# Side-chain changes in a minibinder against a Methylophaga Mth938-like protein

The target was the Mth938-like domain-containing protein from Methylophaga.

Target sequence: MKLSEEAVFEFNQIHSYDEQSVTVRQKNTQILKSYDLGFVLTPNQIIENIDVTNIQNLSADTLSALKALAPEVIIFATEAGLSFPLINMAKYFNEQGIGTEFMTLSSACHTYNLLLAEERSVVLLISP

Starting binder sequence: MSEEELTRRALPAALEKYREFKRKHPGAPKEAAILHAKLHIRREYGAISPGVAIAIELFLEEIS

Computed backbone of the complex, before any changes:
């Protein structure tokens, strides 16, 4: 599916997605690049070398990296239902002042672009 | 300020931000507009308890 939004040129913006990849228009360019699922997107960074395969058991290093980004909200793109591990992870971030949301990939991509257009500090974690 | 009073003050502001967002982005999914409103309330009132956040979410879900 392809999303059409007013471009915020200075920031990474989602151009389109499918069941296997997300296409990003990279910040400060018109270059489109497709990324296999399993990465973290922020307005300023694309983090591929991070293990987000199992969001129910993210490593301490991964949690620390996400906390260091200090966004207003982390959107977890996943098909997983809520579970005790996800609730505990949400509590960890919420206690740090970081919001957490769990959405399907399609909703997460659309929401990321909309929040970016509203100049919100958003991190999108795309689980494979 | 008590959580009940904070909720009472925050709900009208959350609704205003939800409606403003939906007007600005007519095709936006409801969850995006609700999230935008919740982020605004967090910015205005600081850290809000899970109970207040849930109350805001449920209110916006019911009226949307």
């Amino acid at each position: 599916m392809k999303l059409s939004e007013e471009a915020v040129f200075e920031f990474n913006q989602i151009h389109s997605y499918d069941e296997q990849s997300v296409t990003v228009r990279q910040k400060n360019t018109q270059i489109l690049k497709s990324y296999d699922l399993g990465f973290v997107l922020t307005p300023n960074q694309i983090i591929e070398n991070i293990d987000v395969t199992n969001i129910q058991n993210l490593s301490a290093d991964t949690l620390s990296a996400l906390k260091a980004l200090a966004p207003e909200v982390i959107i977890f793109a996943t098909e997983a239902g809520l579970s005790f591990p996800l609730i505990n992870m949400a509590k960890y971030f919420n206690e740090q002042g970081i919001g957490t949301e769990f959405m399907t990939l399609s909703s997460a991509c659309h929401t990321y672009n909309l929040l970016l257009a509203e100049e919100r500090s958003v991190v999108l974690l795309i689980s494979p | 300020m008590s959580e009940e009073e904070l909720t009472r003050r925050a709900l009208p502001a959350a609704l205003e931000k939800y409606r403003e967002f939906k007007r600005k982005h007519p095709g936006a999914p409801k969850e995006a507009a609700i999230l935008h409103a919740k982020l605004h309330i967090r910015r205005e009132y600081g850290a809000i308890s899970p109970g207040v956040a849930i109350a805001i979410e449920l209110f916006l879900e019911e009226i949307s």

Every structure and effect reported here came from computational prediction rather than measurement.

## Design 1

Changing binder Gly27 to Ser, Glu31 to Ala, Ala32 to Ile and Leu35 to Phe was predicted to weaken binding greatly. Originally, Glu31 hydrogen-bonded to target Ser107, Ala32 rested on target Thr111, and Leu35 lay against target Val73, Ile75, Glu101 and Leu115. The variant could not be placed reliably. Crowding along the binder's second helix or loss of the hydrogen bond may have contributed.

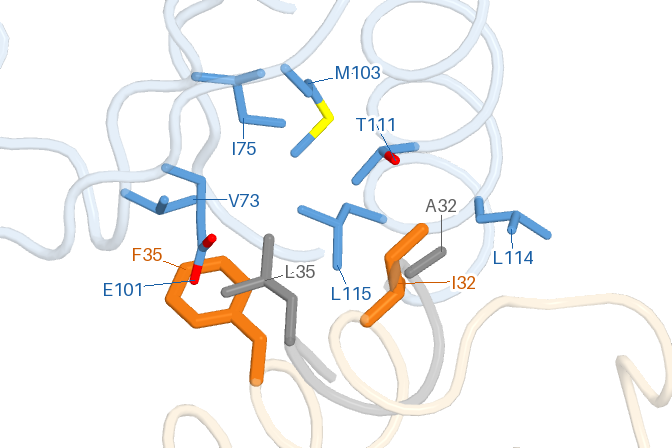
Leu35 to Phe and Ala32 to Ile near target Val73, Ile75 and Thr111, with old side chains gray, new ones orange and target residues blue. The close-ups each come from a single predicted structure, whose polar contacts are dashed; the text counts only contacts that most of the models share.

## Design 2

With Phe21 changed to Ile and Ala32 to Lys, the binder was far less likely to bind than the starting design, by the model. Phe21, on the first helix, had covered target Leu114 and Glu118. No dependable complex emerged; isoleucine may have covered less surface, or lysine may have fitted poorly against target Thr111.

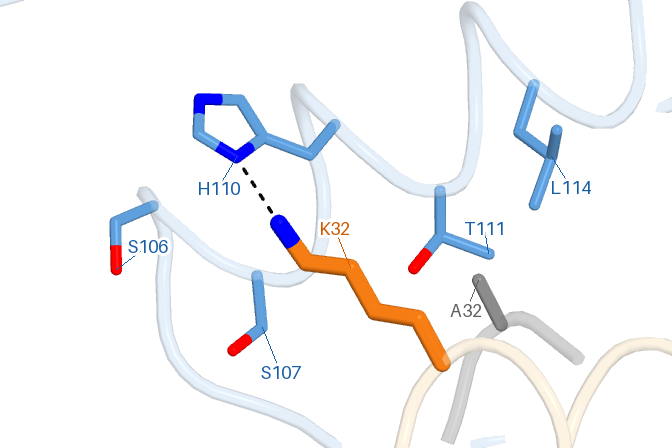
Ala32 to Lys beside target Ser107, His110, Thr111 and Leu114.

## Design 3

The single change of binder Leu39 to Lys sharply weakened predicted binding. This second-helix leucine had nestled among target Glu72, Val73, Leu115 and Arg120. The variant's position was uncertain, but a positive charge probably suited neither the hydrophobic residues nor the arginine.

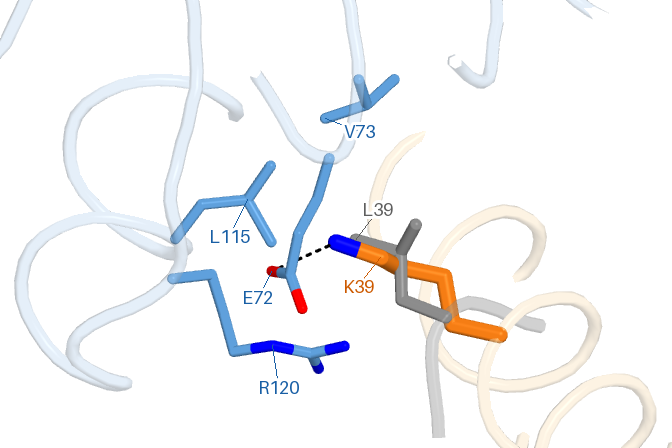
Leu39 to Lys among target Glu72, Val73, Leu115 and Arg120.

## Design 4

A binder changing Lys24 to Asp, His25 to Glu, Glu31 to Arg and Leu39 to Phe was predicted to bind much more weakly, leaving the starting sequence as the best design so far. Target Glu118 had formed a salt bridge with Lys24 and a hydrogen bond with His25. Making both partners acidic plausibly introduced repulsion, although four changes and no reliable structure left the cause open.

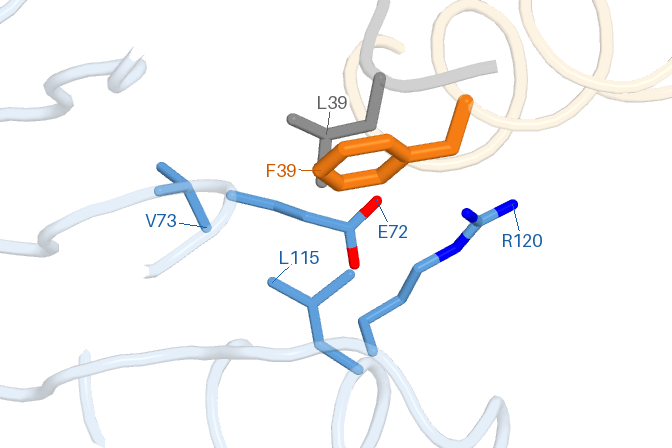
Leu39 to Phe with target Glu72, Val73, Leu115 and Arg120.

## Design 5

Changing Ile48 to Gln, in a binder loop, was predicted to strengthen binding. Isoleucine had made no lasting contact, whereas glutamine hydrogen-bonded to the backbone of target Glu95 and lay against target Gly97. Its amide apparently added an anchor that a hydrocarbon could not, outweighing a lost contact between binder Leu39 and target Leu115. This became the best design so far, and Gln48 was carried forward.

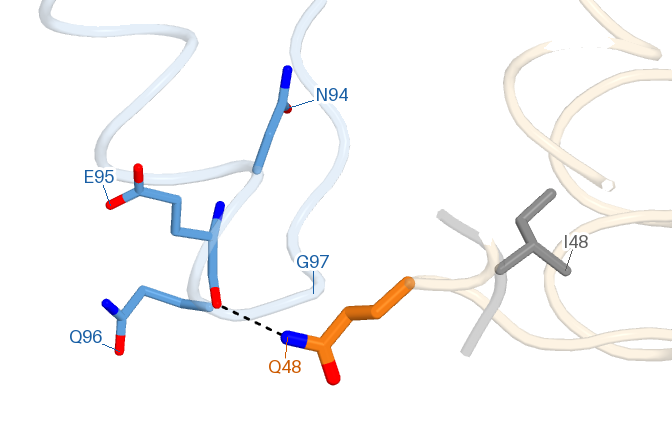
Ile48 to Gln near target Glu95, Gln96 and Gly97, with the old binder superimposed on the new pose.

## Design 6

Together, binder changes Leu35 to Val, Lys38 to Gln, Leu39 to Met and Arg42 to Lys made binding much less likely, by the model. Val35 no longer reached target Ile75, Gln38 lost the salt bridge to target Glu101, and Lys42 lost arginine's hydrogen bond to the backbone of target Gly97. Met39 restored contact with target Leu115 and added a backbone hydrogen bond with target Arg120, but these gains evidently did not compensate.

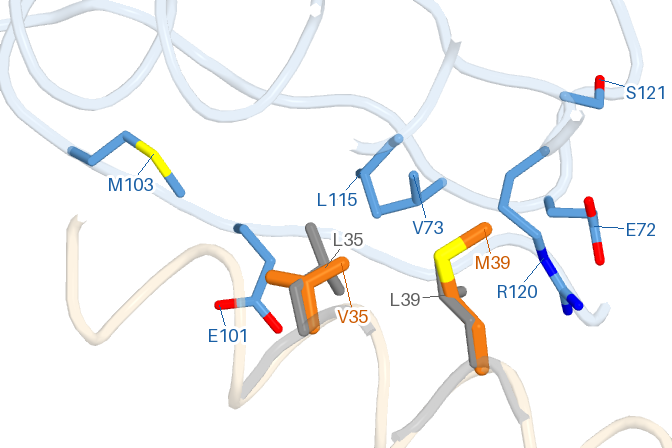
Leu35 to Val and Leu39 to Met near target Val73, Glu101, Leu115 and Arg120.

## Design 7

Changing binder His25 to Gln, Pro29 to Leu, Leu35 to Phe and Arg42 to His was predicted to weaken binding severely. In the loop between the first two helices, His25 had touched target Leu114 and Glu118, and Pro29 had rested on target His110. With second-helix contacts altered too and no credible arrangement found, no single change could be blamed.

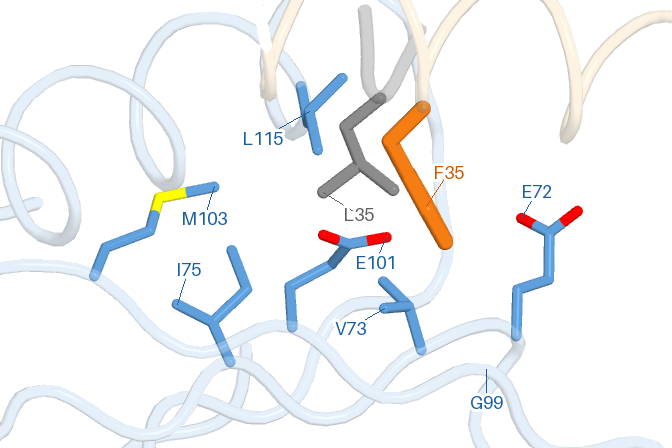
Leu35 to Phe near target Val73, Ile75 and Leu115, with the variant superimposed on the earlier pose.

## Design 8

With only Arg42 changed to Met, the binder was predicted to bind far more weakly. Methionine could not donate arginine's hydrogen bond to the backbone of target Gly97 and merely grazed target Gly99. Binder Gln48 also lost both its contacts, and binder Glu57 approached the like-charged target Glu101. Arg42 may therefore have helped position this end of the interface.

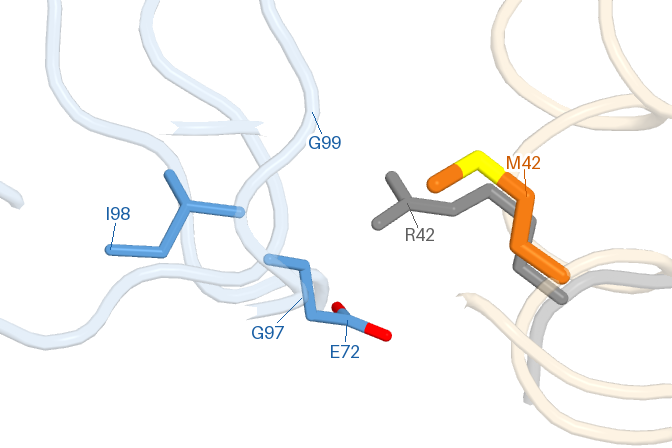
Arg42 to Met beside target Glu72, Gly97 and Gly99.

## Design 9

Binder changes Ala32 to His and His40 to Leu left binding far less likely, by the model. His40 had only brushed target Arg120, whereas Ala32 sat directly against target Thr111. A ring too large for that space was a reasonable explanation, but the changes were not separated and the complex remained unresolved.

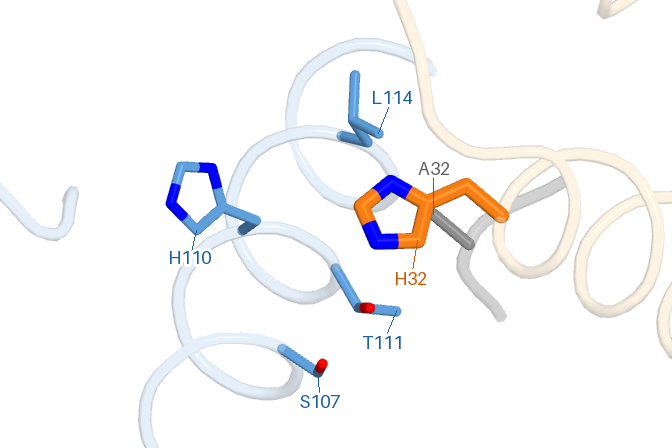
Ala32 to His near target His110, Thr111 and Leu114.

## Design 10

Changing binder Phe21 to Val, Ala32 to Trp, Arg42 to Glu and Arg43 to Val greatly weakened predicted binding. The substitutions removed the arginines that had bonded to target Gly97 and Glu72, shrank the side chain over target Leu114 and added bulk facing target Thr111. Any of these could have mattered, and no trustworthy structure distinguished them.

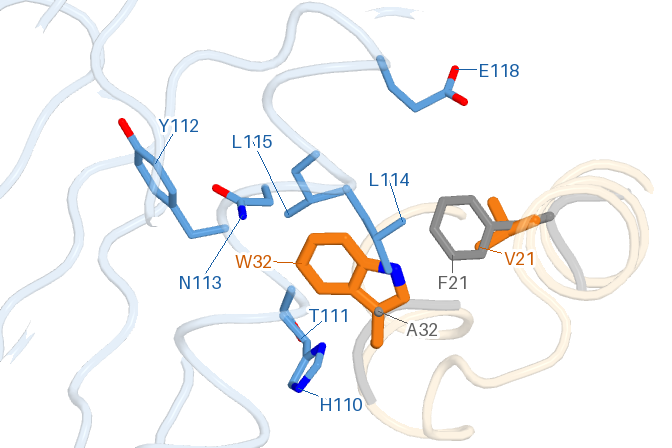
Ala32 to Trp and Phe21 to Val near target Thr111, Leu114 and Glu118, with the variant superimposed on the earlier pose.

## Design 11

A binder changing Ala14 to Gln, Lys24 to Glu, Ala32 to Asp and His36 to Tyr was predicted to bind more weakly. It docked differently: Asp32 formed a salt bridge with target Lys91, Tyr36 met target Leu82 and Ile87, and neither Gln14 nor Glu24 held a contact. Losing the bridge from Lys24 to target Glu118 may have encouraged the move, which obscured each change's value at the original site.

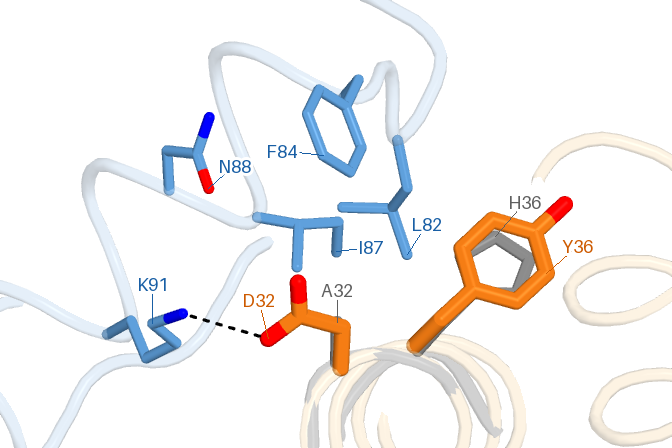
Ala32 to Asp and His36 to Tyr near target Leu82, Ile87 and Lys91, with the old binder superimposed on the new pose.

## Design 12

Changing binder Arg43 to Tyr made binding less likely, by the model. Arginine had formed a salt bridge with target Glu72 despite lying near the positive target Arg120; tyrosine scarcely reached either. Although binder Leu39 regained contact with target Leu115, the attraction seemed worth more than relief from the repulsion.

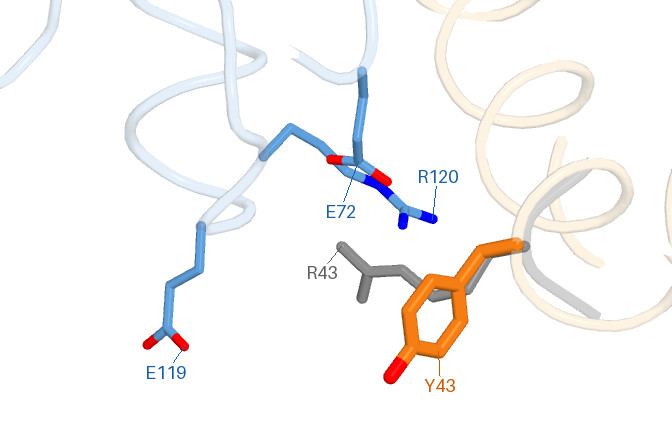
Arg43 to Tyr beside target Glu72, Glu119 and Arg120.

## Design 13

On its own, changing binder Lys38 to Met was predicted to weaken binding substantially. The salt bridge to target Glu101 disappeared, as did the contact of binder Gln48 with target Gly97. Because methionine is similarly long but neutral, the result pointed to the importance of lysine's charge.

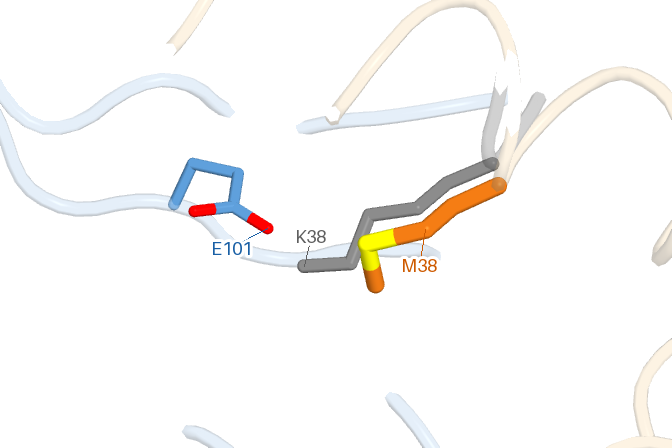
Lys38 to Met beside target Glu101.

## Design 14

With Ala32 changed to Val and Leu35 to Gln, the binder was predicted to bind much more weakly. No convincing placement was found. Branched valine may have crowded target Thr111, or polar glutamine may have matched poorly with the hydrophobic patch of target Val73, Ile75 and Leu115.

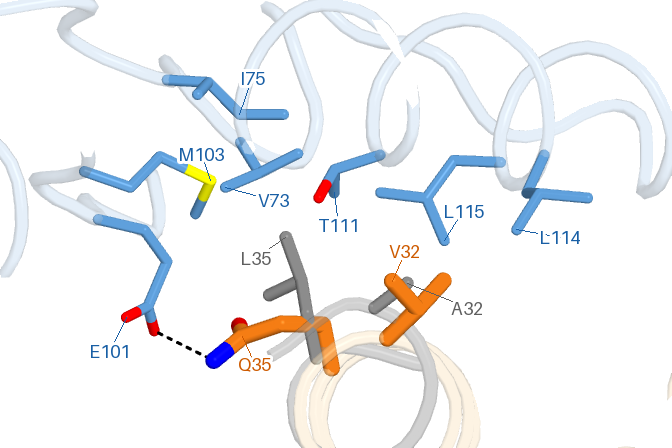
Leu35 to Gln and Ala32 to Val near target Val73, Ile75, Thr111 and Leu115.

## Design 15

Binder changes Lys24 to Arg and His36 to Tyr made binding more likely, by the model. Arg24 preserved the salt bridge to target Glu118, while Tyr36 kept histidine's contact with that glutamate and also reached target Leu115. Binder Leu39 touched that leucine again too. Fuller hydrophobic packing may have helped, though neither change was isolated. Both joined Gln48 in the best design so far.

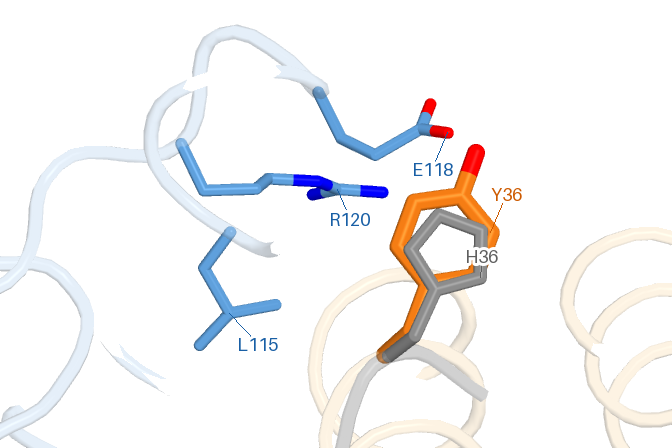
His36 to Tyr beside target Leu115, Glu118 and Arg120.

## Design 16

Changing binder Ile41 to Gly was predicted to weaken binding. Neither residue consistently touched the target, but binder Gln48 lost its hydrogen bond to target Glu95. The effect was presumably indirect and may have depended on the surrounding binder sequence.

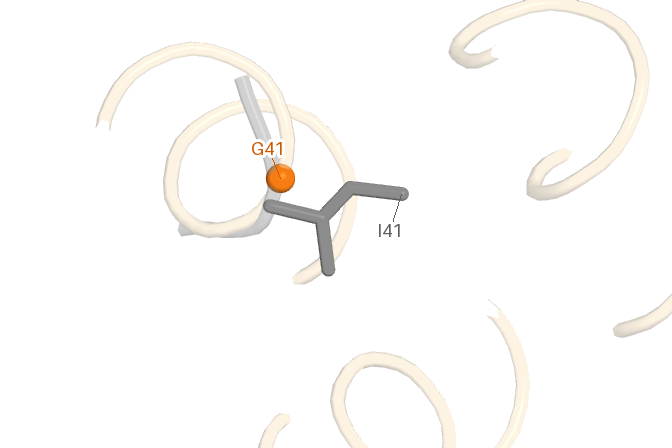
Ile41 to Gly, with no target residue close enough to be drawn.

## Design 17

A binder changing Ala14 to Met, Lys17 to Ala, Ala32 to Ser and Ile41 to Gly was predicted to bind more tightly, and all four changes were kept. Only Ser32 engaged the target steadily, retaining alanine's packing against target Thr111 while adding a hydrogen bond to it. Elsewhere, binder Arg43 and Gln48 gained packing against target Arg120 and Gln96, respectively. Serine's small hydroxyl plausibly suited the site, but its contribution was not isolated, and the contacts did not explain why Gly41 was now tolerated.

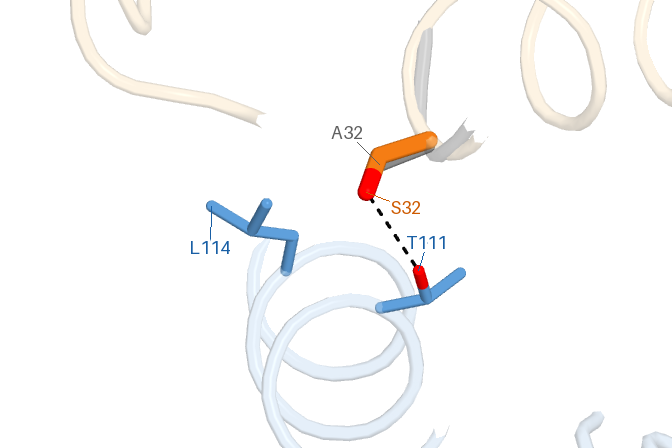
Ala32 to Ser beside target Thr111 and Leu114.

## What the predictions favored

Design 17 was the best overall and was predicted to bind far more tightly than the starting binder. It carried Met14, Ala17, Arg24, Ser32, Tyr36, Gly41 and Gln48.

Final binder sequence: MSEEELTRRALPAMLEAYREFKRRHPGAPKESAILYAKLHGRREYGAQSPGVAIAIELFLEEIS

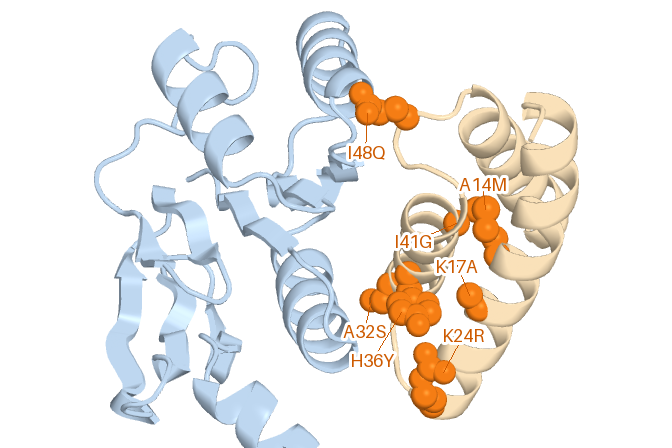
The final complex, with the target pale blue, the binder pale orange and side chains differing from the start as orange spheres.

The predictions favored a hydrophobic center on the binder's second helix, with Leu35, Tyr36 and Leu39 together covering target Val73, Ile75 and Leu115, and first-helix Phe21 covering target Leu114. Around it, positive binder residues at 24, 38 and 43 paired with target Glu118, Glu101 and Glu72, respectively. Binder His25, Glu31, Ser32 and Gln48 supplied hydrogen bonds to target Glu118, Ser107, Thr111 and the Glu95 backbone. Binder Arg42 also appeared worth retaining, although its hydrogen bond was not among the final contacts.

Single changes argued against placing lysine at binder position 39 or removing the positive side chains at 38, 42 and 43. Combined changes suggested, less directly, avoiding acids facing target Glu118, replacements for binder Leu35, and anything larger than alanine or serine at binder position 32.